# An antibody Fv against a Fibrobacter DUF3791 protein

The target was a DUF3791 domain-containing protein from an unclassified Fibrobacter, possibly a single domain of it.

Target sequence: MCTAKELEFSVFVIHKLASAWGKTPAEVYAVLNDTKILDDYLIPCYDTLHTMGSEAVTAELTDFARERGVAV

Starting Fv, numbered sequentially along each chain: VH: QVQLVQSGAELKKPGASVKLSCKASGYTFTDYRISWVKQATGQGLEWIGEIRPESGKTYYNEKFKGRATLTADKSTSTAYMELRSLRSEDSAVYFCARSGIGTGFDIWGTGTTVTVSS VL: DIQMTQSPSSLSASVGDRVTITCKASDHVYGSLAWYQQKPGQAPRLLISGASKLQTGVPSRFSGSGTGKDYTLTISSLQPEDFATYYCQQYLLFPLTFGGGTKVEIK

All structures and binding outcomes were computed predictions, not laboratory measurements.

## CDR-H2 and CDR-L3

Predicted binding after heavy-chain R52H and light-chain L92D was about the same. His52 escaped the like-charge encounter of Arg52 with target Arg66 but lost its hydrogen bond to the target Val72 backbone. Asp92 kept a backbone hydrogen bond with target Ala71 and added a salt bridge to target Lys23, while heavy-chain Lys57 paired with target Asp63. Gains and losses may have cancelled, and the starting sequence remained the working design.

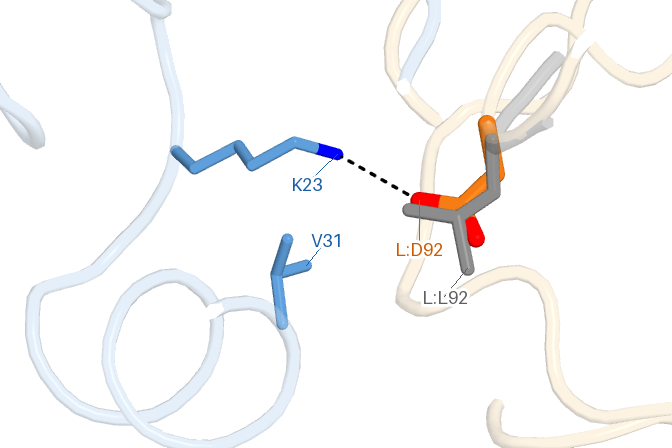
Light-chain L92D near target Lys23 and Val31, with the old side chain gray, the new one orange and target residues blue. Here and below, any dashes link polar atoms that lie close in one sampled model; only those that persist from model to model count as bonds in the text.

## Around target Trp21, Asp34 and the C-terminal tail

With heavy-chain I101G and light-chain Y30P, predicted affinity fell sharply. Ile101, in CDR-H3, had rested against target Trp21. Tyr30, in CDR-L1, had lain against target Ala30 and Asp34 and hydrogen-bonded to the latter. Neither glycine nor proline could supply comparable surface, and the mutant could not be placed reliably on the target.

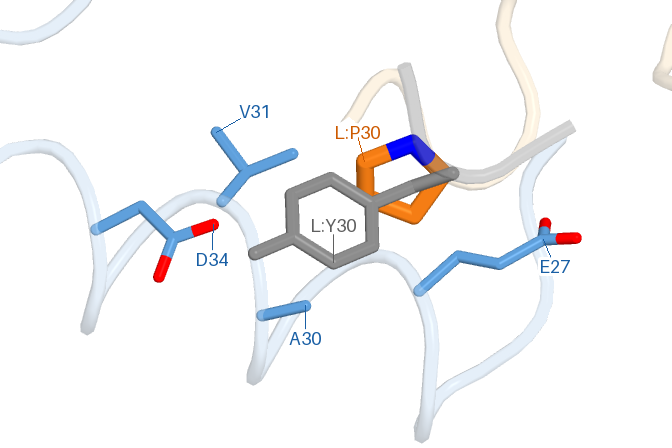
Light-chain Y30P near target Glu27, Ala30, Val31 and Asp34.

When heavy-chain I101Y and light-chain Y30A were introduced into the working design, modelled binding declined steeply. No dependable complex emerged. Alanine lacked the ring and hydroxyl that suited the partly polar helix surface at target Asp34, though the bulkier residue at heavy-chain 101 may also have contributed.

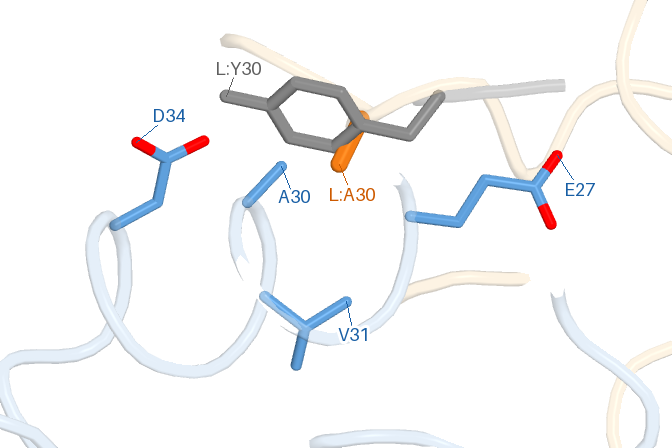
Light-chain Y30A beside target Ala30, Val31 and Asp34.

For predicted binding, heavy-chain Y59L with light-chain F94E was highly detrimental. Tyr59 had only grazed target Arg66, whereas Phe94 had covered target Ala71 and made a backbone hydrogen bond with target Gly69. A carboxylate plausibly suited this nonpolar tail poorly, but the mutant's position was too uncertain to tell.

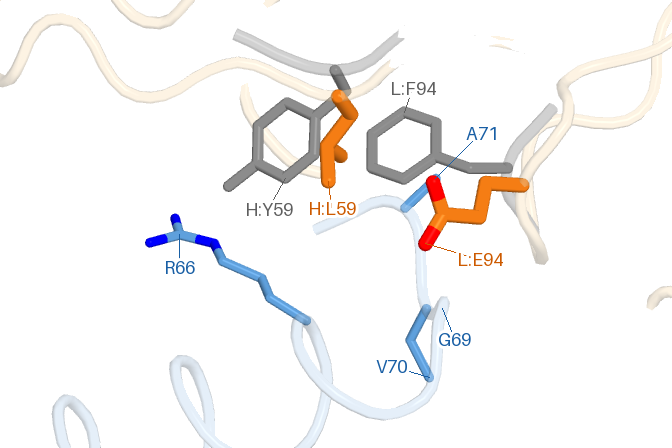
Light-chain F94E and heavy-chain Y59L with target Arg66, Gly69, Val70 and Ala71.

Heavy-chain I101L with light-chain Y30A seemed to hurt predicted binding badly. Again no binding mode was well defined. Leucine preserved the hydrophobic character beside target Trp21, which cast suspicion on the loss of Tyr30, although that mutation was never tested alone.

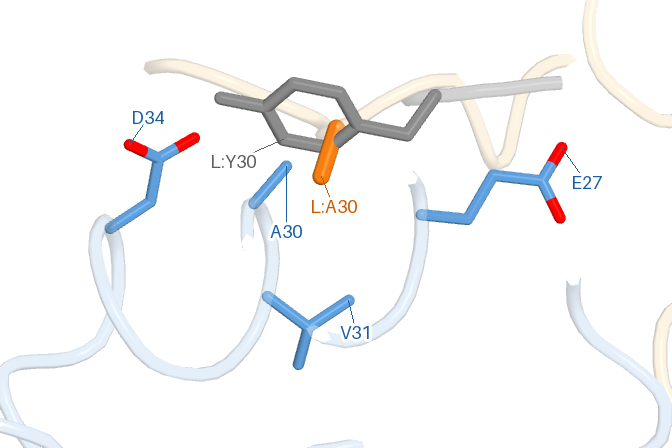
Light-chain Y30A facing target Glu27, Ala30, Val31 and Asp34.

There was reason to expect that heavy-chain I101Y with light-chain F94M made binding much weaker. The residues that had met target Trp21 and Ala71 both changed shape, and the docking became uncertain. Flexible methionine may have been a poor substitute for a flat ring, despite being nonpolar.

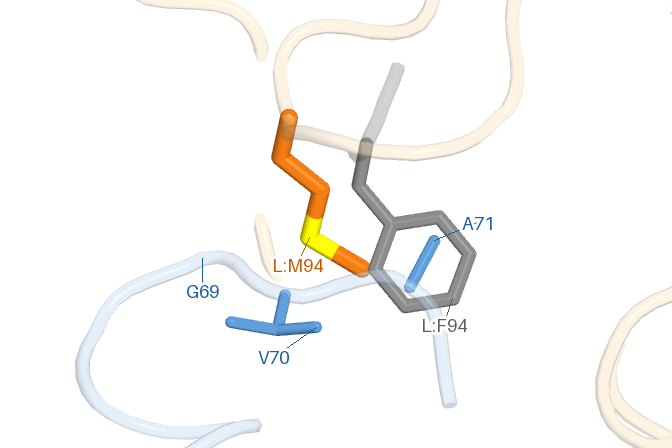
Light-chain F94M near target Gly69, Val70 and Ala71.

Computed binding after light-chain G31S and Y91L was far weaker. Gly31 had merely brushed target Glu27, and Tyr91 target Ala71, so direct contacts did not explain why no credible complex formed. These residues may have helped shape their loops.

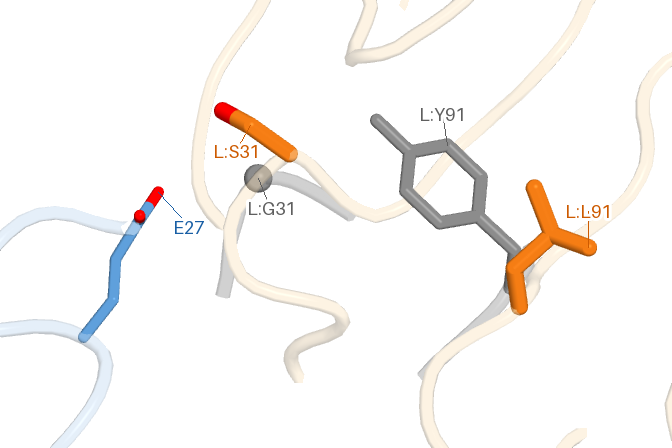
Light-chain G31S and Y91L, shown with target Glu27.

With heavy-chain I101L and light-chain S32R, expected affinity dropped heavily. Ser32 had hydrogen-bonded to target Lys23, and arginine would have brought bulk and positive charge toward that lysine. Repulsion remained an inference, since the mutant had no trustworthy placement. None of these mutants displaced the starting sequence.

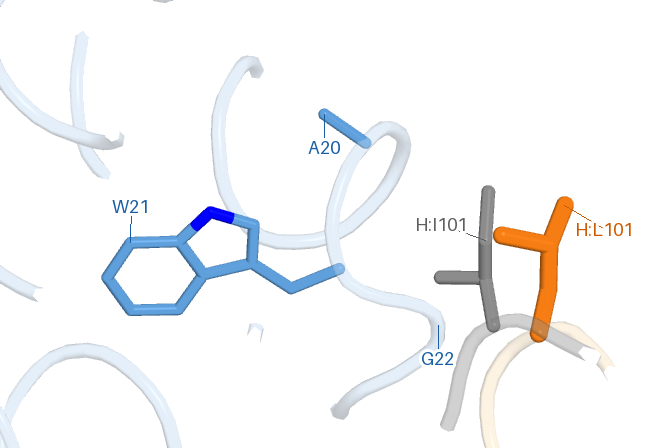
Heavy-chain I101L laid onto the earlier design's pose, near target Ala20, Trp21 and Gly22.

## Target Arg66 and the neighbouring helices

When heavy-chain R52E and light-chain L93F entered the working design, predicted binding improved. Glu52 turned the like-charge encounter with target Arg66 into a salt bridge. Leu93 had touched target Val70, and the larger Phe93 also reached target Thr35. Nearby, light-chain Leu92 gained contact with target Val31, and Phe94 with target Gly69. Either charge complementarity or broader packing could have been responsible, and both mutations were carried forward.

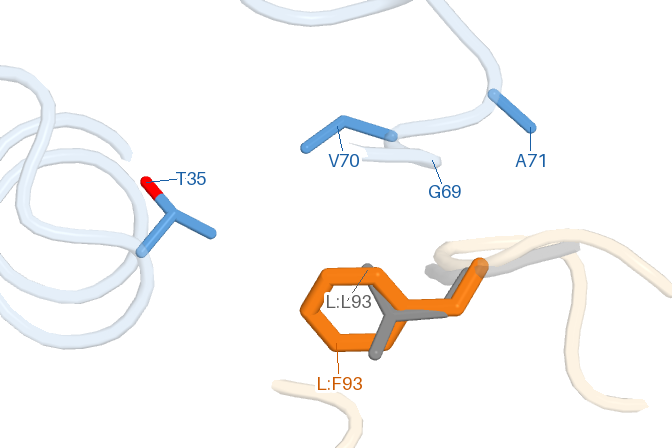
Light-chain L93F with target Thr35, Gly69, Val70 and Ala71.

Heavy-chain R33K with I101N was predicted to be beneficial. Lys33, like the arginine, hydrogen-bonded to the target Val72 backbone and remained close to the positive target Arg66. Ile101 had by then leaned on target Trp21 and Val72; Asn101 instead hydrogen-bonded to the target Ala20 backbone, and heavy-chain Gly102 gained a backbone hydrogen bond with target Trp21. The exposed backbone at this helix end apparently suited a small polar partner. Both mutations joined the working design.

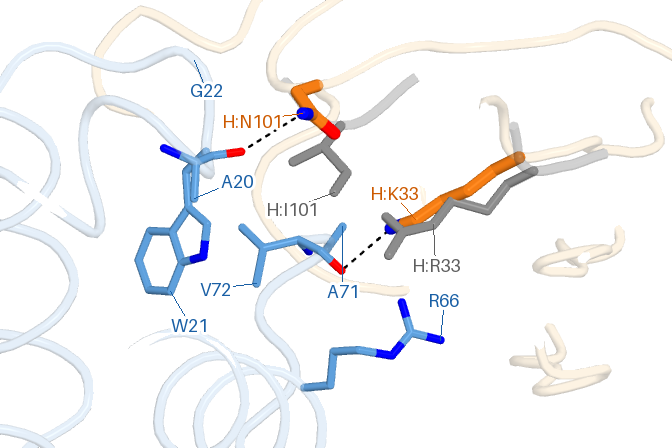
Heavy-chain R33K and I101N with target Ala20, Trp21, Arg66 and Val72.

Heavy-chain E52M with light-chain L92I seemed to help modelled binding. Met52 gave up the salt bridge and lay against target Arg66, whose long side chain offered nonpolar surface. A negative charge at 52 was therefore dispensable. Ile92 kept leucine's contact with target Val31 and backbone bond with target Ala71, while light-chain Tyr30 now also reached Val31. Packing may have tightened, and this mutant became the working design.

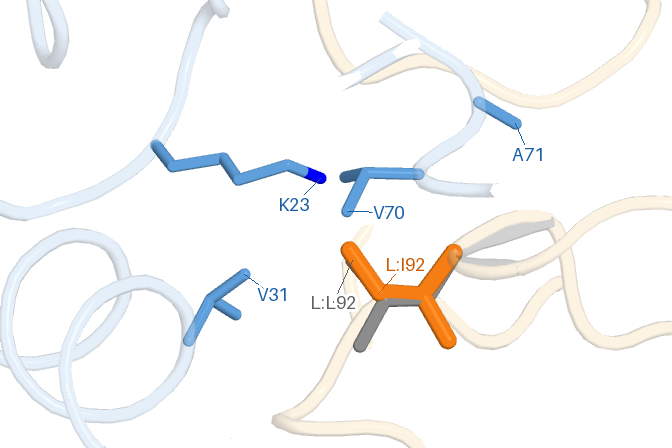
Light-chain L92I near target Lys23, Val31, Val70 and Ala71.

## The CDR3 loops and their surroundings

There was reason to expect much weaker binding from heavy-chain K33R with light-chain I92F. Each kept its earlier contacts and added packing, Arg33 against target Val72 and Phe92 against target Lys23. However, heavy-chain Asn101 no longer nestled against target Ala20, nor light-chain Tyr30 against target Val31 and Asp34. The larger side chains may have pushed these neighbours away, and the mutant was discarded.

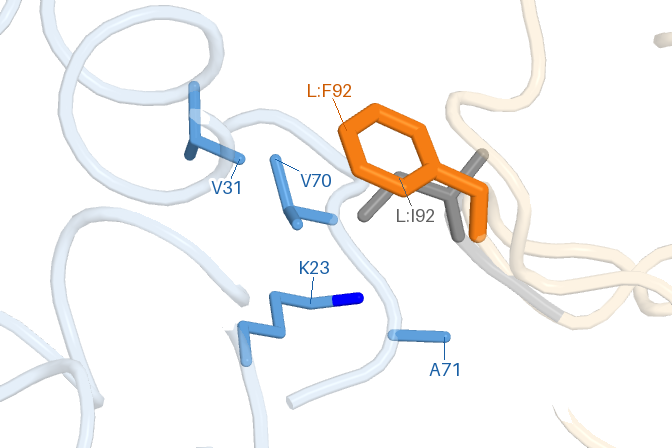
Light-chain I92F among target Lys23, Val31, Val70 and Ala71.

Predicted binding after heavy-chain G102Q and light-chain Y91W was far weaker. Gln102 touched target Trp21 and hydrogen-bonded to the target Ala71 backbone, but glycine's backbone bond with Trp21 was lost, as was heavy-chain Asn101's packing against target Ala20. Trp91 only skimmed target Lys23 and Ala71. Added bulk probably kept CDR-H3 from approaching closely, and neither mutation was kept.

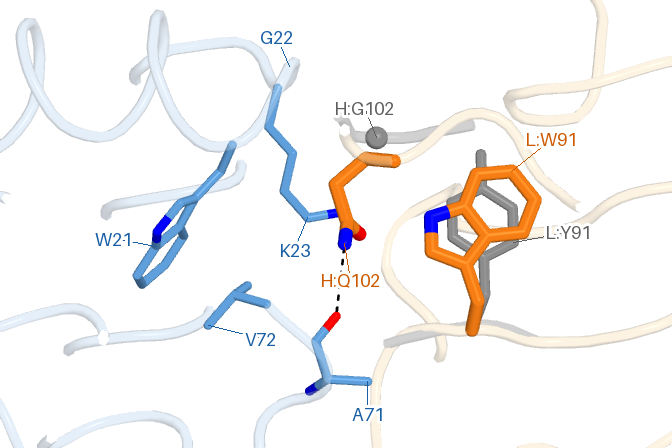
Heavy-chain G102Q and light-chain Y91W with target Trp21, Lys23, Ala71 and Val72.

With heavy-chain N101Y and light-chain F93L, computed affinity fell. Tyr101 traded the hydrogen bond and packing at target Ala20 for contact with target Val72. Leu93 still met target Val70 but no longer reached Thr35. Either loss could have mattered, and the working design stood.

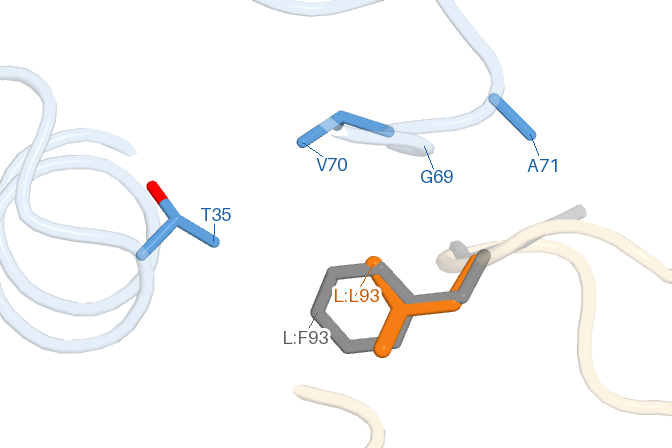
Light-chain F93L near target Thr35, Gly69, Val70 and Ala71.

When light-chain F94W and L96G were introduced, predicted binding declined sharply. Trp94 reproduced phenylalanine's contacts with target Arg66, Gly69, Val70 and Ala71, while Gly96 lost leucine's faint touch on Ala71. Heavy-chain Lys33 moved away from target Arg66 and lost its hydrogen bond to Val72, and heavy-chain Glu50 lost a salt bridge with Arg66. A larger ring or a cavity at 96 may have disturbed the junction of the two chains. The mutant was set aside.

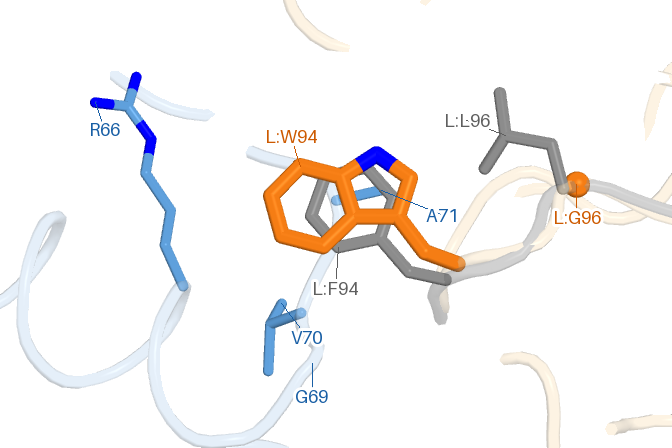
Light-chain F94W and L96G with target Arg66, Gly69, Val70 and Ala71.

## The interface as a whole

The best design carried heavy-chain R33K, R52M and I101N with light-chain L92I and L93F. It was predicted to bind far better than the start, with a confidently modelled interface.

Final sequence: VH: QVQLVQSGAELKKPGASVKLSCKASGYTFTDYKISWVKQATGQGLEWIGEIMPESGKTYYNEKFKGRATLTADKSTSTAYMELRSLRSEDSAVYFCARSGNGTGFDIWGTGTTVTVSS VL: DIQMTQSPSSLSASVGDRVTITCKASDHVYGSLAWYQQKPGQAPRLLISGASKLQTGVPSRFSGSGTGKDYTLTISSLQPEDFATYYCQQYIFFPLTFGGGTKVEIK

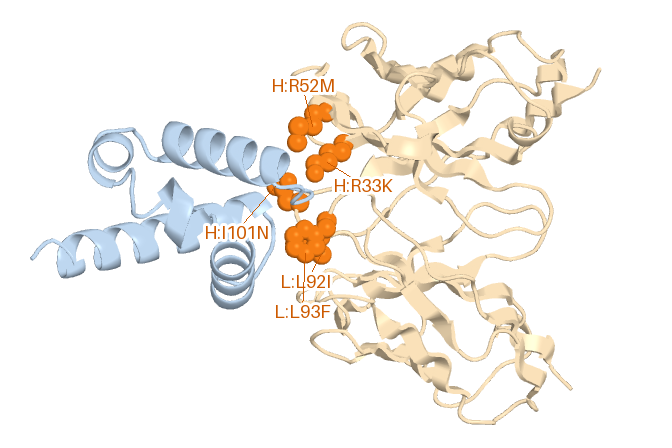
The final complex, with the target pale blue, the binder pale orange and side chains that differ from the start as orange spheres.

Although mutations were always tested in pairs, the predictions favored a recognizable pattern. In the light chain, Ile92 and Phe94 hydrogen-bonded to the backbone of the target's tail, and together with Phe93 supplied nonpolar surface against target Val31, Thr35 and residues 69 to 71. Tyr30 offered a ring and hydroxyl to the helix bearing target Asp34, and Ser32 a small polar partner to target Lys23.

In the heavy chain, the predictions favored Asn101 and Gly102 against the backbone of target Ala20 and Trp21, and Lys33 against that of target Val72. Target Arg66 took nonpolar packing from Met52 and a salt bridge from Glu50, while target Asp63 paired with Lys57.

They argued against replacing light-chain Tyr30 or Phe94, putting arginine near target Lys23, enlarging light-chain 92 or heavy-chain 102, and assuming that lightly contacting residues such as light-chain Tyr91 were free to change.